# Side-chain preferences of an antibody Fv against a clostridial cytoskeletal protein

The target was a polymer-forming cytoskeletal protein from Clostridia.

Target sequence: MFSVKESKNMTRIDSLIGEQCKVVGDLSGKGLLKIDGSIEGNITWDDDVILGVLSTINGNLTCKNAIVAGKIHGNVVCNGSLSVEGSGKIVGDITIETLSVKEGGIINGNCSVVKKENHYETLED

Starting Fv, numbered sequentially along each chain: VH: QVQLVQSGAEVKKPGASVKVSCKASGYTFTDHDIHWVRQAPGQGLEWMGYINPYGGRTKYNEKFRGKATMTSDTSASTAYMELSSLRSDDTAVYYCARLQEYSQALDYWGQGTTVTVSS VL: DIVMTQSPSTLSASVGDRVTITCKASQDLMGLLAWYQQKPGKAPKLLISDGDDLQSGVPSRFSGSGSGTEFTLTISSLQPDDFATYFCQQTVLDDGTFGQGTKLEIK

All structures and binding outcomes here were estimated by computation, and none has been measured.

## The edges of the site

Predicted recognition of the target was poorer in the VL Q27->W variant than in the starting design, which remained the reference. In CDR-L1, the glutamine had hydrogen-bonded to target K102. Tryptophan instead lay against target S83, V84, S100 and K102, and the binding pose moved. The added packing apparently did not repay those changes.

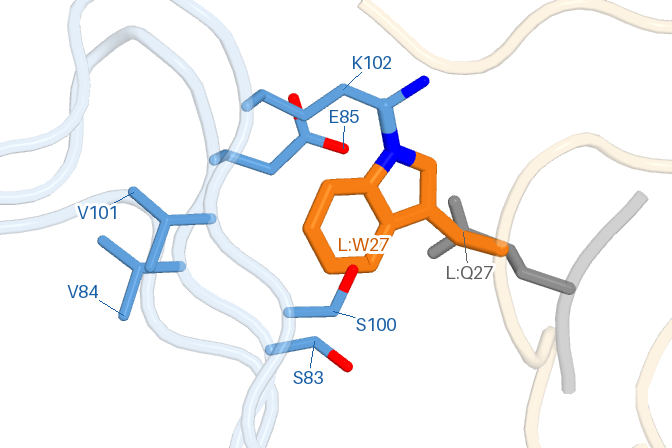
VL Q27->W near target S83, V84, S100 and K102, with the old side chain gray, the new one orange and target residues blue. Dashes in these pictures mark polar contacts in a single prediction; some don't hold up in repeat predictions, and the text doesn't count them.

VH Y54->H was expected to leave affinity about intact and was not kept. This CDR-H2 tyrosine rested on target Q20, which histidine only grazed, and VL M30 also lost contact with target L32. Neither contact seemed to contribute much.

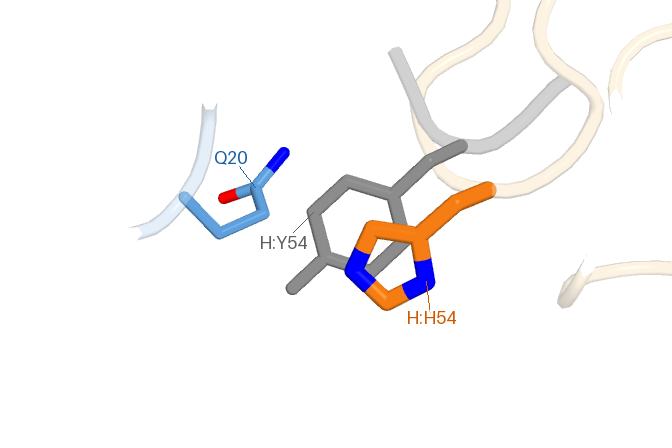
VH Y54->H beside target Q20.

In silico, VL D94->N made little difference to affinity, so the reference stood. The CDR-L3 aspartate brushed target V53, while asparagine brushed target E19 and K34. With so little contact, its charge probably mattered little.

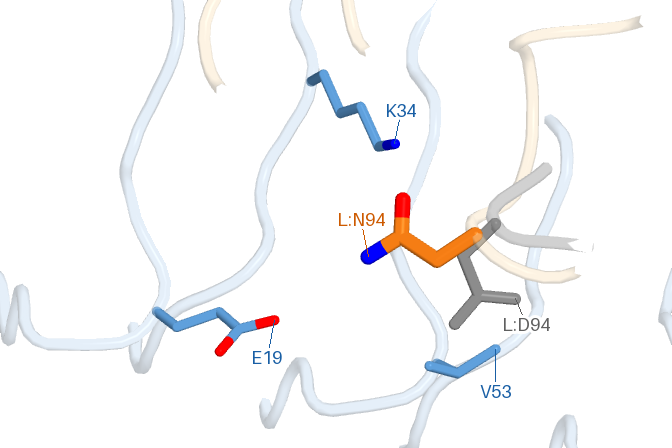
VL D94->N with target E19, K34 and V53.

The modelled complex bearing VL G31->Y was likely far looser than the reference. This CDR-L1 glycine had no consistent target contact, and the variant could not be placed reliably, so contacts offered no explanation. The loop may have needed glycine's small size or backbone freedom.

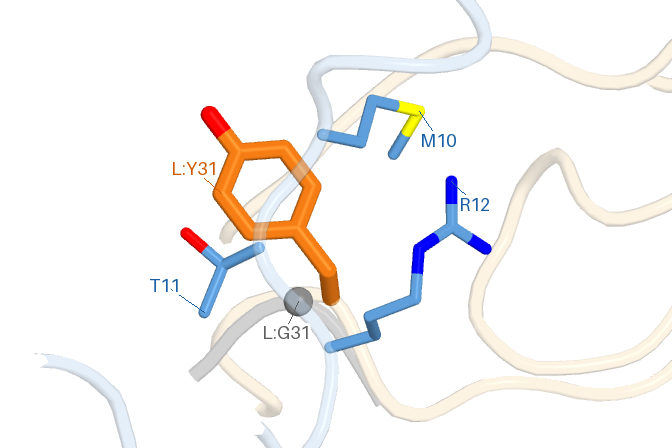
VL G31->Y near target M10, T11 and R12.

## The VH loops and CDR-L3

VH Y102->W looked like a large improvement in the predictions and became the new reference. The CDR-H3 tyrosine had scarcely reached target I13 and L16, whereas tryptophan packed against I13, S15 and L16, where a target loop ran into a strand. Its larger ring system probably covered this mostly nonpolar patch more fully.

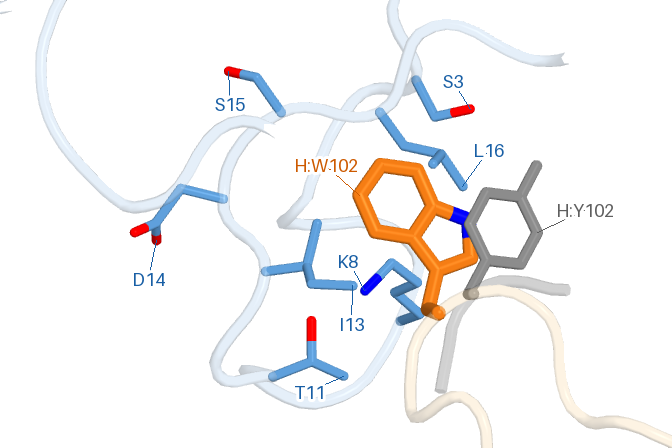
VH Y102->W with target I13, S15 and L16.

The calculations placed VL L93->T far below the reference. The CDR-L3 leucine had leaned on target E85, presumably along the nonpolar stem of that side chain. Threonine is shorter, more polar and branched near the backbone, which may have spoiled the fit, but no dependable pose was available to show it.

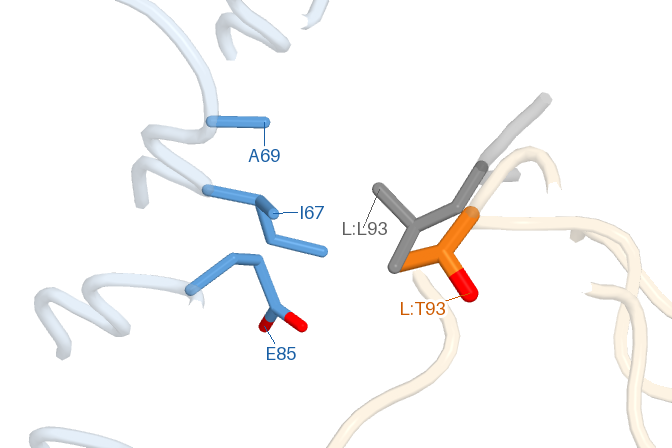
VL L93->T near target I67, A69 and E85.

In the VH D33->H variant, predicted recognition was better, and this replacement was carried forward. The CDR-H1 aspartate had held a negative charge near target E19 without making a stable contact. Histidine removed that charge and hydrogen-bonded to E19. Either effect could have helped, and this variant alone could not separate them.

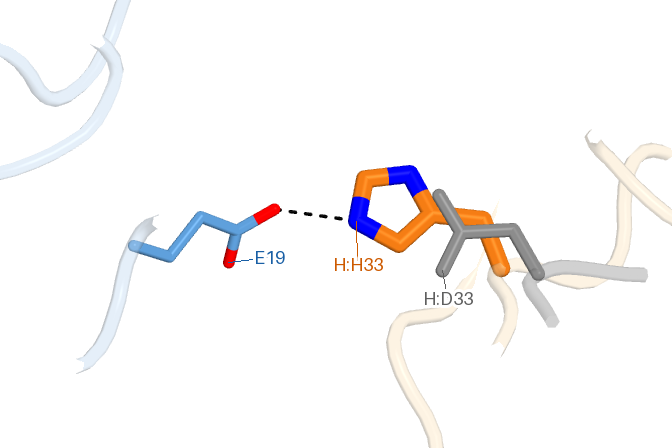
VH D33->H beside target E19.

VH W102->F was expected to lower affinity, so tryptophan stayed. Phenylalanine still covered target I13 and L16 but no longer S15. Elsewhere, VH Q104 came off target K34, while VL M30 gained contact with target L32. As with tyrosine, a single ring seemed too small for the patch.

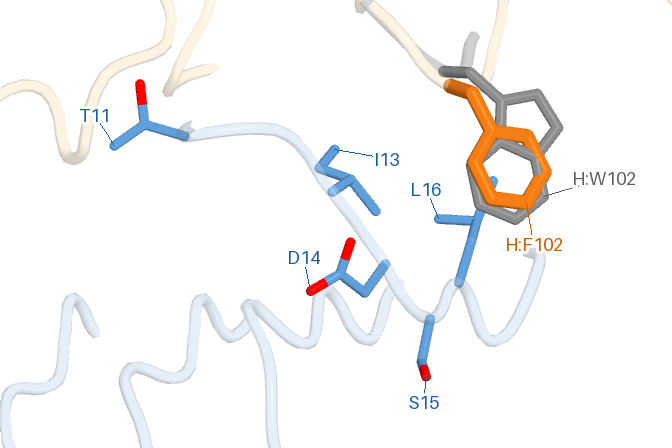
VH W102->F with target I13, S15 and L16.

In silico, VL L93->H lowered affinity sharply and was dropped. Histidine still lay against target E85, but VL D50 in CDR-L2 lost both its packing with target T11 and its hydrogen bond to the backbone of target R12. Together with the threonine result, this suggested that leucine's shape and nonpolar character helped seat VL as a whole.

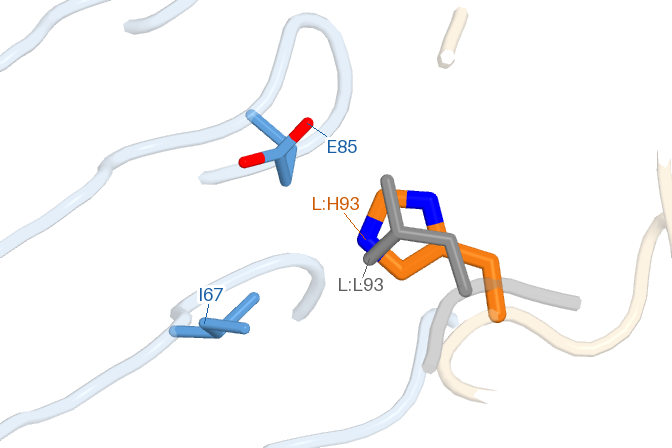
VL L93->H with target I67 and E85.

The modelled complex bearing VH H33->N was likely about as tight as the reference, which kept its histidine. Asparagine lost the hydrogen bond to target E19 and found no lasting contact in its place. The earlier gain at this position therefore probably came mainly from removing the repulsion between two acids.

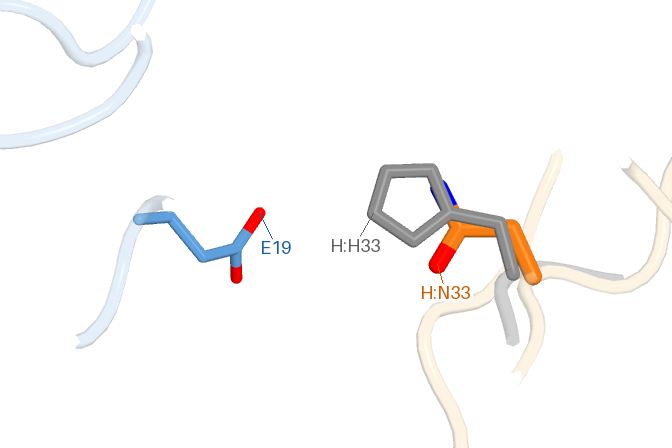
VH H33->N beside target E19.

VH W102->E looked like a step backward in predicted affinity. Glutamate gave up the packing across target I13, S15 and L16 and merely skimmed I13, consistent with a poor match between a charged group and a nonpolar patch. Neighbouring VH E101 came near the like charge of target E19. Packing was also lost between VH Q104 and target K34, VL L32 and target R12, and VL D50 and target T11. A new salt bridge from VL D53 to target R12 evidently did not compensate.

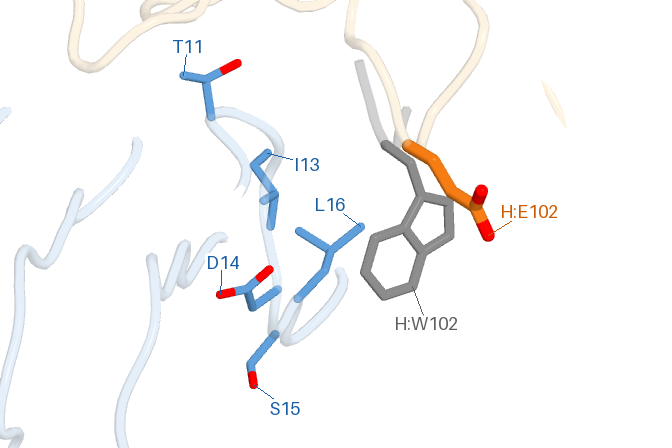
VH W102->E with target I13, S15 and L16.

## Across the VL loops

VL L54->I was computed to be roughly level with the reference and was not adopted. Neither side chain engaged the target consistently from this CDR-L2 position, so exchanging one isomer for the other plausibly changed little. VL M30 gained contact with target L32 without evident benefit.

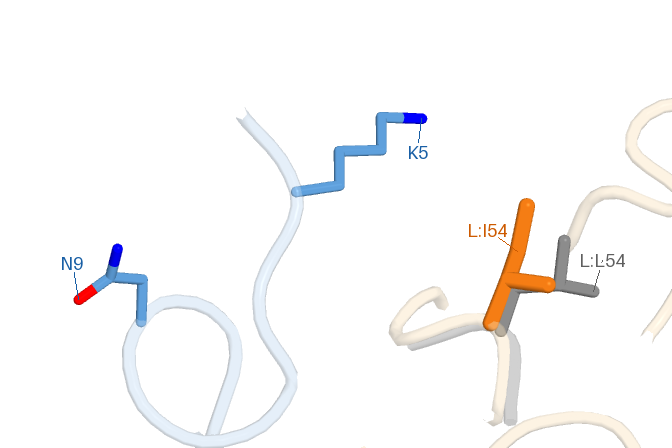
VL L54->I with target K5 and N9.

In the VL L32->D variant, predicted recognition was far poorer. The CDR-L1 leucine had nestled against target R12, I13 and L32, and with aspartate the binder had no trustworthy placement. Despite the nearby arginine, a short, charged side chain was probably unable to replace that largely hydrophobic packing.

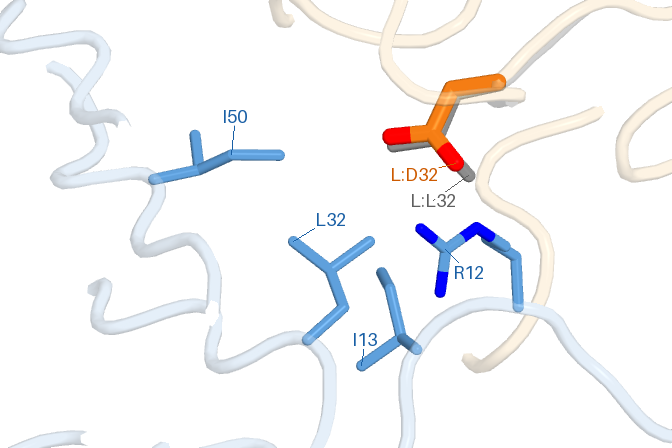
VL L32->D laid onto the reference pose, with target R12, I13, L32 and I50.

VL L54->D was expected to leave affinity essentially intact, and the reference was unchanged. Like leucine, aspartate made no regular target contact. The pose did shift: VL M30 met target L32 and VL F71 met target M10, while VL L32 left target R12. The position appeared to tolerate nonpolar and charged residues alike.

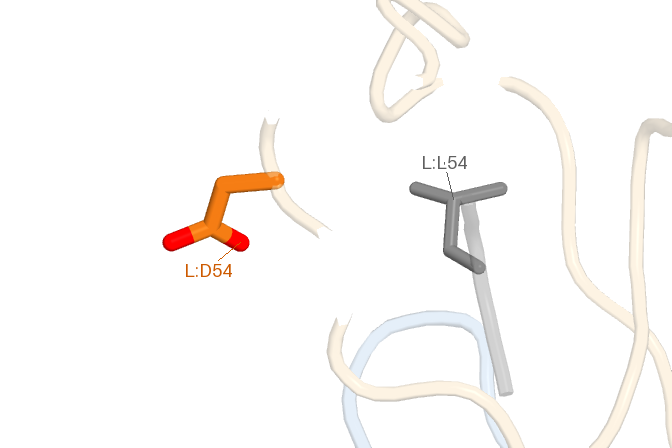
VL L54->D, with the reference binder laid onto the variant's pose.

In silico, VL D28->S did not appreciably alter affinity and was set aside. Aspartate and serine both made only glancing contact with target I67, which suggested that this CDR-L1 side chain contributed little.

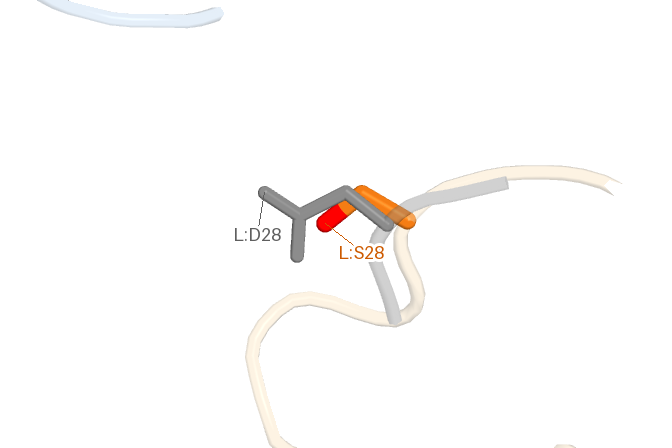
Close-up of VL D28->S.

The modelled complex bearing VL D53->L was likely tighter than the reference, and it took over that role. The CDR-L2 aspartate had only brushed target N9 and M10, whereas leucine settled against N9, M10 and T11 in a target loop. A nonpolar side chain probably suited the methionine and the methyl group of threonine, and cost less to bury than a carboxylate.

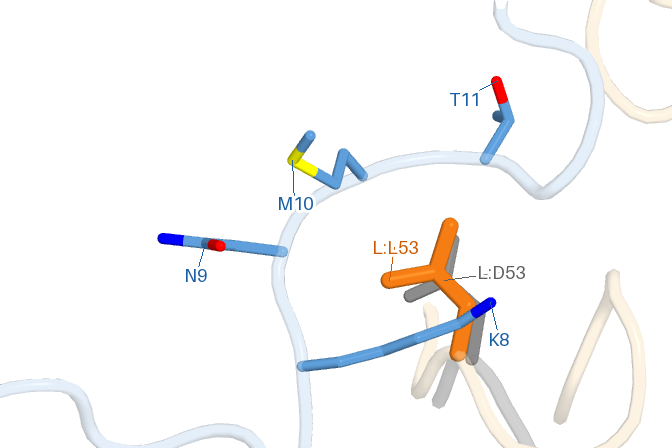
VL D53->L with target N9, M10 and T11.

VL V92->W looked like a large step backward in the predictions. The CDR-L3 valine had packed against I50 on a target strand. Tryptophan reached both target I50 and I67, but VL M30 lost its own contact with I50. The bulky ring may have crowded a surface that the methionine already covered well.

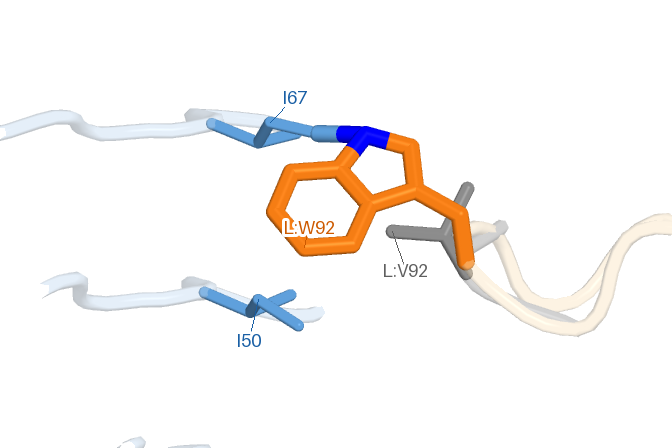
VL V92->W with target I50 and I67.

## The whole interface

The best design of the series carried VH Y102->W, VH D33->H and VL D53->L. It was predicted to bind far better than the start, and its interface was modelled with confidence.

Final sequence: VH: QVQLVQSGAEVKKPGASVKVSCKASGYTFTDHHIHWVRQAPGQGLEWMGYINPYGGRTKYNEKFRGKATMTSDTSASTAYMELSSLRSDDTAVYYCARLQEWSQALDYWGQGTTVTVSS VL: DIVMTQSPSTLSASVGDRVTITCKASQDLMGLLAWYQQKPGKAPKLLISDGDLLQSGVPSRFSGSGSGTEFTLTISSLQPDDFATYFCQQTVLDDGTFGQGTKLEIK

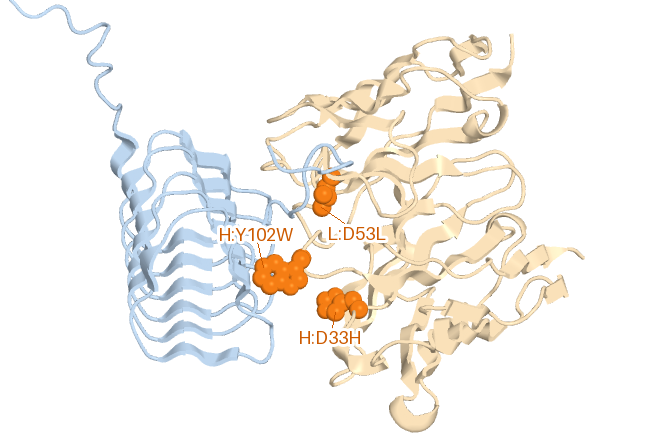
The final complex, with the target pale blue, the binder pale orange and side chains that differ from the start as orange spheres.

On VH, the predictions favored a large aromatic residue at position 102. Tryptophan covered target T11, I13, S15 and L16 in the final model and outranked tyrosine, phenylalanine and glutamate. Near target E19, they favored histidine or asparagine at VH 33, alongside a hydrogen bond from VH N52 and a salt bridge from VH R57, neither of which was varied.

On VL, they favored medium-sized nonpolar side chains: leucine at 32 against target R12, I13 and L32, leucine at 53 against target N9 to T11, valine at 92 against target I50, and leucine at 93 against target E85. Glutamine, bonded to target K102, was preferred to tryptophan at VL 27. VL M30 covered the surface around target I50 and I67, and VL D50 and D52 engaged target R12, although these three positions went untested. VH 54 and VL 28, 54 and 94 tolerated the replacements tried.

The features to avoid, according to the predictions, were an acid at VH 33, VH 102, VL 32 or VL 53, a polar substitute for leucine at VL 93, and a bulky ring at VL 27, 31 or 92.